# Residue replacements in a minibinder against a RelE/ParE family toxin

The target was a type II toxin-antitoxin system RelE/ParE family toxin from Labrys.

Target sequence: MRYSKLAKEDLLKIWRDISAHDEVAADRILDLIRDRCDLLRDQPRLGAQRPEIGEGARVLIVEKWLAFYREIAGGVQIVRVVDGRRDLKQIEWSH

Starting minibinder sequence: HISQSEFKKLAKRAEKLSEDEIKEIGNELVSEGFSYQIFKDLIGMFSSYNIQANNPDLQEDVFEQFEQFLKDNPEAKEAFEVLKKKLKEAQ

Co-folded model of the target and the binder:
């Protein structure tokens, strides 16, 4: 399993935004997101298809966060991790 | 087989339980031979569903994630049947 550069930046921003108020909660949320994305190693088609975001794009919903991913050779790539209340049309999709 | 209406009711039951009650149900599933990780995954899908209460399209997607999880994982399907019974008994 791989996390894109943008996905790593997304996770860091999520951690920073939450840790400003509660570092324990920030760590818990990052662990939760990683735990759920780990399901994709064995179940890459778990998330709903989102072709409007990008070819082959799928979304895994983890509480209020959306993990956008695609299948790649040898596994899956997590491409973005965003707050589900944000405007999805503004999400930059990077391969 | 479960409808989204039934899934919603179970998610609401789980939401009302304390952390200690959730842990006890998880321990009971482990004592019946299921992995604790499968229990956590099932509970997490209830949590995601409840959190998306103001986003009906995303709630439906969470329910579809749950259905796919059970389809792809026979142990999870069996664990879910046991979890249903324990959630009903916890009231």

All structures were predicted, and computation rather than measurement decided whether each replacement strengthened, weakened or maintained binding.

## Trial 1: Alanine in place of Ile51

Ile51, in the binder's third helix, rested against target Glu63 and Lys64. With alanine there, the design outperformed the starting sequence in silico and became the incumbent, the basis for further replacements. Ala51 touched only Glu63, while binder Gln37 gained a hydrogen bond to target Asp35 and binder Asp41 approached that like-charged residue. The smaller side chain may have let the helix settle differently.

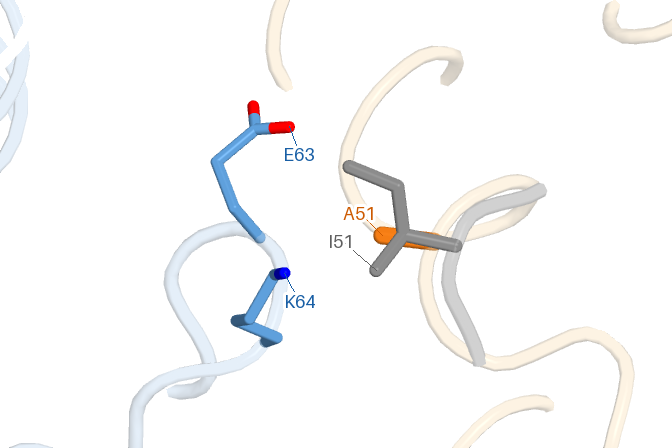
Alanine (orange) in place of Ile51 (gray), with target Glu63 and Lys64 (blue). In every panel, a dashed line is a polar contact in that particular model; a bond that most other predictions lack is treated as absent in the text.

## Trial 2: Isoleucine in place of Ser47

Ser47, a helical turn earlier, hydrogen-bonded to target Glu63. The isoleucine variant underperformed the incumbent in silico. Ile47 still touched Glu63 but had no hydroxyl to offer the carboxylate, a likely cause of the decline. Binder Gln37 also lost its bond to target Asp35.

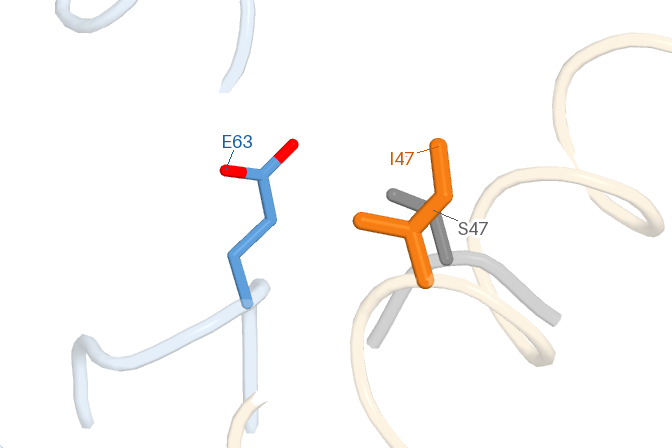
Isoleucine in place of Ser47, with target Glu63.

## Trial 3: Lysine in place of Gly44

Gly44 of binder helix 3 made a backbone hydrogen bond to target Arg36. In silico, lysine underperformed glycine. It lay against target Leu32 and Arg36 without that bond, suggesting that a long, positive side chain hindered close approach to the arginine.

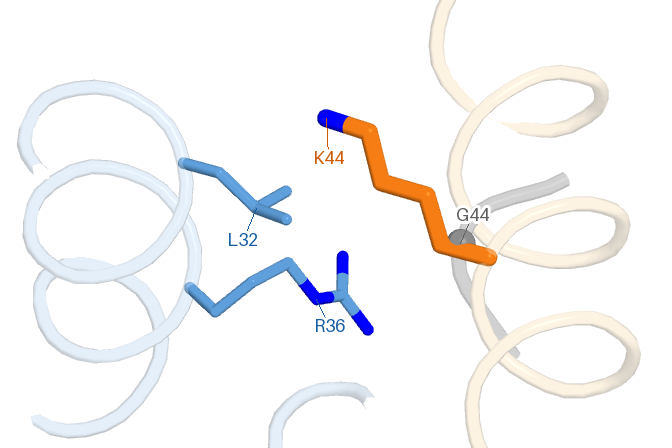
Lysine in place of Gly44, with target Leu32 and Arg36.

## Trial 4: Aspartate in place of Ser48

Ser48, also in helix 3, hydrogen-bonded to the target backbone at Glu63. This replacement underperformed the incumbent by a wide margin in silico. Asp48 kept the backbone bond and formed a salt bridge with target Arg36, but placing a negative charge beside Glu63 probably cost more than the bridge returned.

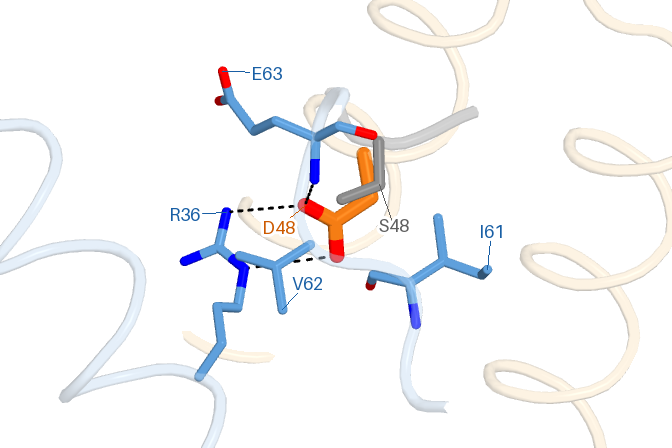
Aspartate in place of Ser48, with target Arg36, Val62 and Glu63.

## Trial 5: Methionine in place of Gln65

In binder helix 4, Gln65 contacted target Leu60 and Ile61 and hydrogen-bonded to the Ile61 backbone. Methionine underperformed it in silico. The new side chain met target Leu46 and Leu60, but these hydrophobic contacts apparently could not compensate for the missing hydrogen bond.

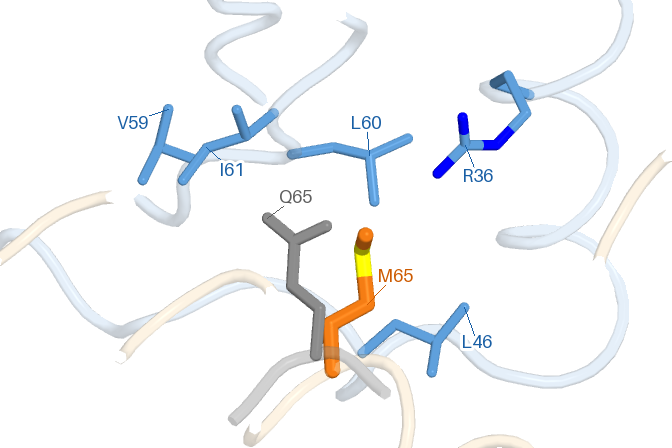
Methionine in place of Gln65, with target Leu46, Leu60 and Ile61.

## Trial 6: Arginine in place of Phe69

Phe69 of helix 4 leaned on target Leu39 and Gln43. With arginine, the design greatly underperformed the incumbent in silico. Arg69 hydrogen-bonded to Gln43 but no longer touched Leu39, whose nonpolar surface presumably suited an aromatic ring better than a charged group.

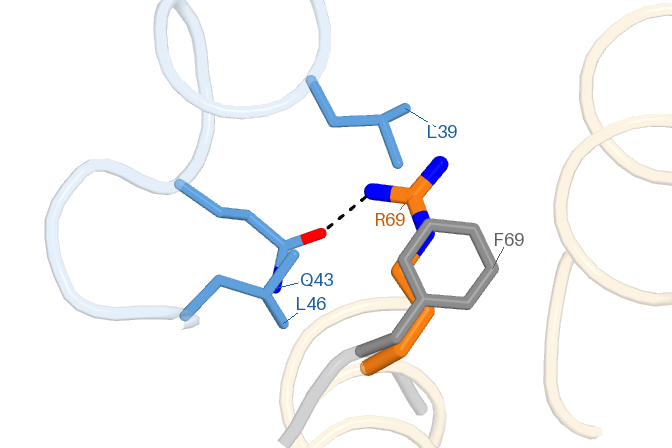
Arginine in place of Phe69, with target Leu39, Gln43 and Leu46.

## Trial 7: Tyrosine in place of Asp72

Asp72, at the end of binder helix 4, touched Gln43 in a target loop. The tyrosine variant roughly matched the incumbent in silico and was not retained. Tyr72 only grazed Gln43, which suggested that the original contact contributed little.

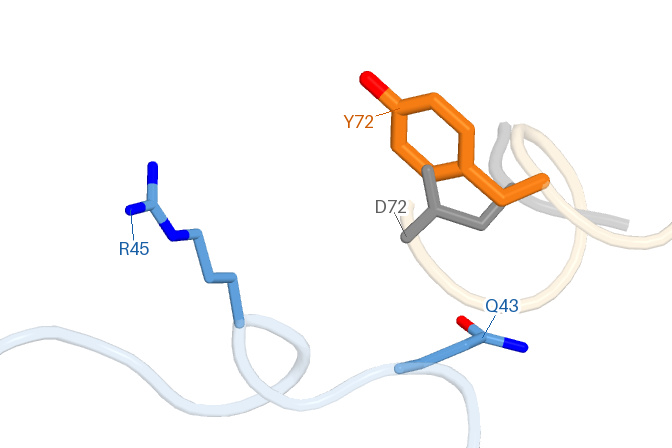
Tyrosine in place of Asp72, with target Gln43 and Arg45.

## Trial 8: Threonine in place of Ser48

Threonine added a methyl group to binder Ser48, a hydrogen-bond partner of the target's Glu63 backbone. Performance in silico was about level, and serine stayed. Thr48 preserved that bond, added hydrogen bonds to target Arg36 and Glu63, and touched target Ile61 and Val62. A small, neutral hydroxyl side chain seemed sufficient, since the extra contacts brought no clear benefit.

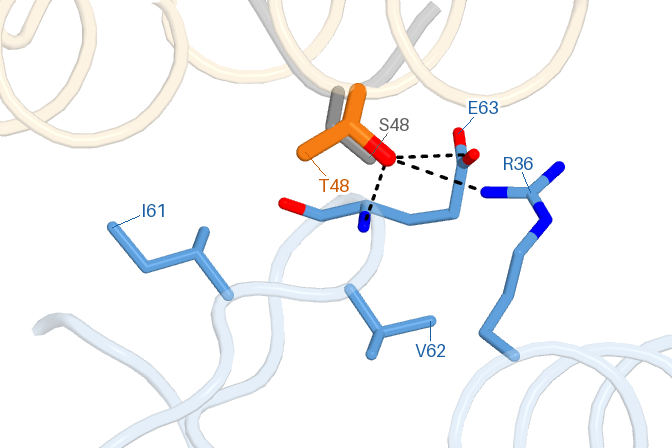
Threonine in place of Ser48, with target Arg36, Ile61, Val62 and Glu63.

## Trial 9: Methionine in place of Gln52

Gln52 of helix 3 touched target Ile61 and also hydrogen-bonded to the Glu63 backbone. In silico, the methionine variant severely underperformed the incumbent. Met52 contacted target Ile61 and Lys64, but removing the amide probably deprived the target backbone of an important polar partner.

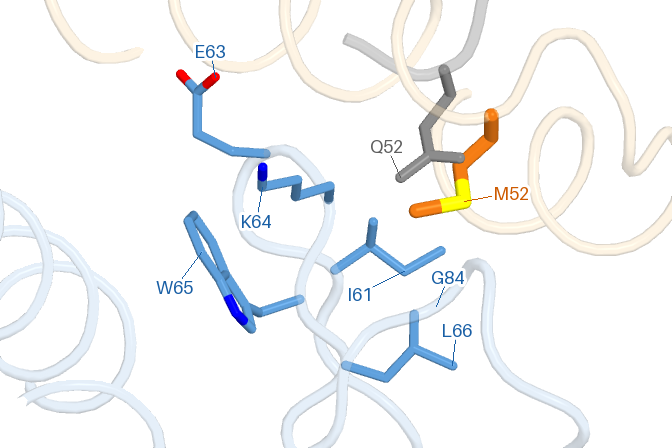
Methionine in place of Gln52, with target Ile61, Glu63 and Lys64.

## Trial 10: Glutamate in place of Gln65

Binder Gln65 lay along target Leu60 and Ile61, bonded to the latter's backbone. The glutamate variant outperformed the incumbent in silico and succeeded it. Similar in shape to glutamine, Glu65 kept the backbone bond and the Leu60 contact while adding a salt bridge to target Arg36, the likely source of the gain. Elsewhere, binder Ser48 reached target Val62, and binder Leu58 left target Ile61.

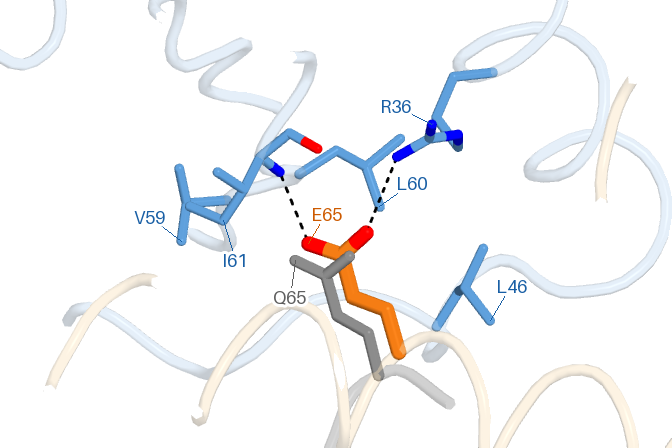
Glutamate in place of Gln65, with target Arg36, Leu60 and Ile61.

## Trial 11: Tryptophan in place of Asp61

Asp61 of binder helix 4 formed a salt bridge with target Arg50 and touched target Ile61. Tryptophan underperformed it heavily in silico. The variant could not be placed reliably on the target, so its contacts were unknown; lost charge pairing and added bulk were both plausible causes.

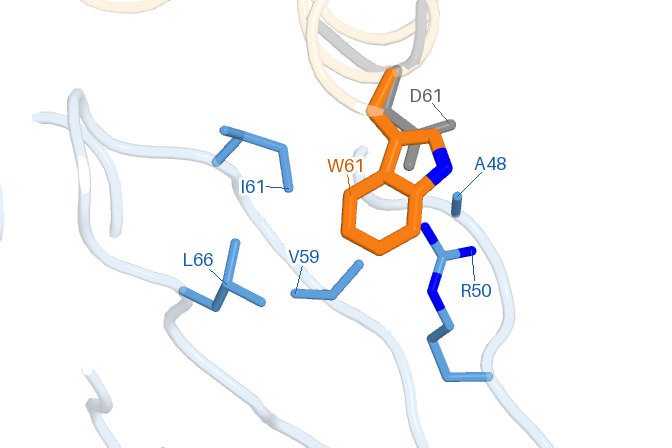
Tryptophan in place of Asp61, overlaid on the incumbent's pose, with target Arg50, Val59 and Ile61.

## Trial 12: Tyrosine in place of Glu65

Binder Glu65 engaged the target's Arg36, Leu60 and Ile61 backbone. A design carrying tyrosine there underperformed the incumbent by a large margin in silico. Its modelled position was too uncertain to assign contacts, but a bulky, neutral ring could hardly have reproduced the salt bridge.

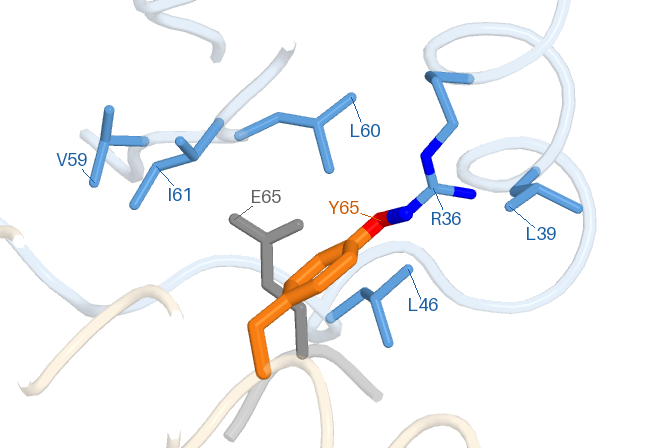
Tyrosine in place of Glu65, with target Arg36, Leu60 and Ile61.

## Trial 13: Threonine in place of Asn73

Asn73, in the binder loop after helix 4, made only glancing contact with target Gln43. The replacement underperformed the incumbent in silico. Thr73 gained a hydrogen bond to Gln43, but binder Phe69 parted from target Leu39, possibly an unfavorable exchange.

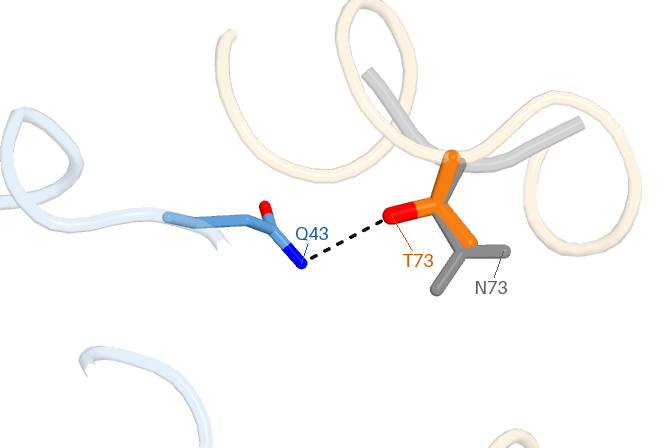
Threonine in place of Asn73, with target Gln43.

## Trial 14: Aspartate in place of Ser48, alongside Glu65

Binder Ser48 now touched target Val62 and hydrogen-bonded to target Arg36 and the Glu63 backbone. Aspartate again greatly underperformed serine in silico. Asp48 formed a salt bridge with Arg36, but binder Glu65 lost its own, suggesting that the two carboxylates competed. Binder Lys40 also lost its bridge to target Asp35, and binder Phe69 shifted from target Leu39 to Gln43.

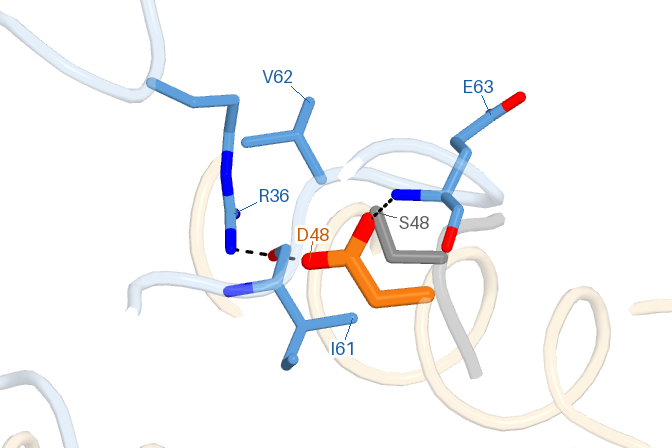
Aspartate in place of Ser48, with target Arg36, Val62 and Glu63.

## Trial 15: Glycine in place of Asp72

Binder Asp72 still rested against target Gln43. In silico, the glycine variant outperformed the incumbent, and it was carried forward. Gly72 scarcely reached Gln43, while binder Asp61 and Gln68 lost contact with target Ile61 and Leu46, respectively. These contacts did not explain the gain. Glycine may have offered the helix end a backbone freedom that aspartate and tyrosine lacked.

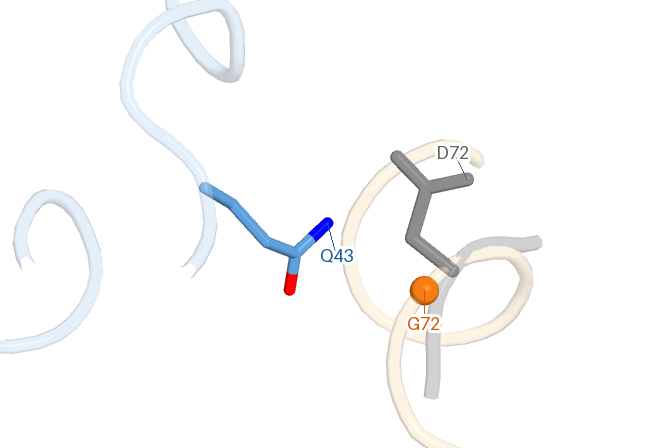
Glycine in place of Asp72, with target Gln43.

## Trial 16: Isoleucine in place of Ser47, alongside Glu65 and Gly72

Binder Ser47 both touched and hydrogen-bonded to target Glu63. This time isoleucine underperformed severely in silico. Ile47 kept the contact without the bond, and binder Gln37 and Met45 disengaged from target Asp35 and Arg36, respectively. New contacts elsewhere, with target Leu39, Ile61 and Leu66, apparently failed to offset those losses.

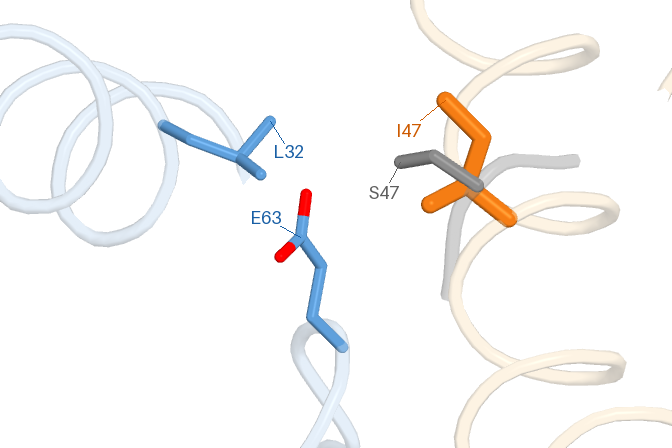
Isoleucine in place of Ser47, with target Leu32 and Glu63.

## Trial 17: Alanine in place of Phe69

Binder Phe69 sat against target Leu39. Trimming it to alanine gave a design that underperformed the incumbent in silico. Ala69 merely brushed target Gln43 and Leu46 and was probably too short to cover Leu39. Binder Gln68 also lost its backbone hydrogen bond to Gln43.

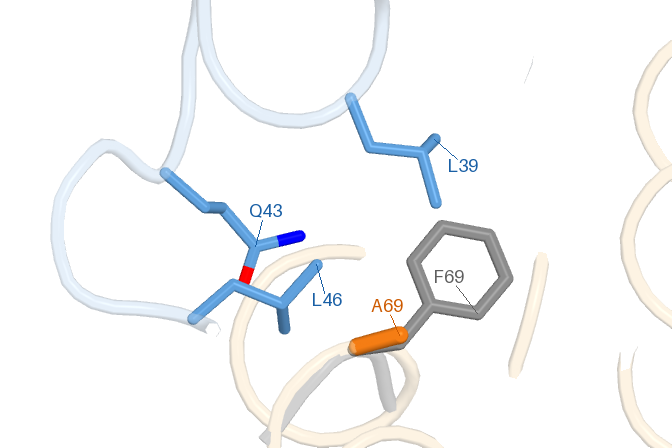
Alanine in place of Phe69, with target Leu39, Gln43 and Leu46.

## The resulting design and the target's preferences

The best design combined alanine in place of Ile51, glutamate in place of Gln65 and glycine in place of Asp72. It far outperformed the starting design in silico, and its interface was predicted with confidence.

Final sequence: HISQSEFKKLAKRAEKLSEDEIKEIGNELVSEGFSYQIFKDLIGMFSSYNAQANNPDLQEDVFEEFEQFLKGNPEAKEAFEVLKKKLKEAQ

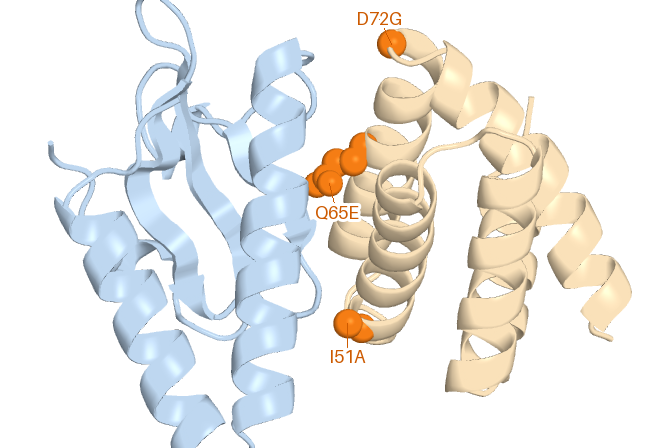
The final complex, with the target pale blue, the binder pale orange and the replaced side chains as orange spheres.

The predictions favored an interface carried by binder helices 3 and 4, with polar partners for the target backbone at Ile61 and Glu63. On helix 3, they preferred small residues at positions 44 and 51, serine at 47, serine or threonine at 48, and glutamine at 52. Binder Gln37 and Lys40 engaged target Asp35, although neither was varied.

On helix 4, they favored aspartate at 61 opposite target Arg50, glutamate at 65 for both target Arg36 and the Ile61 backbone, phenylalanine at 69 against target Leu39, and glycine at 72. They disfavored lysine at 44, aspartate at 48, large aromatics at 61 or 65, arginine or alanine at 69, and threonine at 73. At positions 47, 52 and 65, exchanging a hydrogen bond for nonpolar contact consistently lowered predicted binding.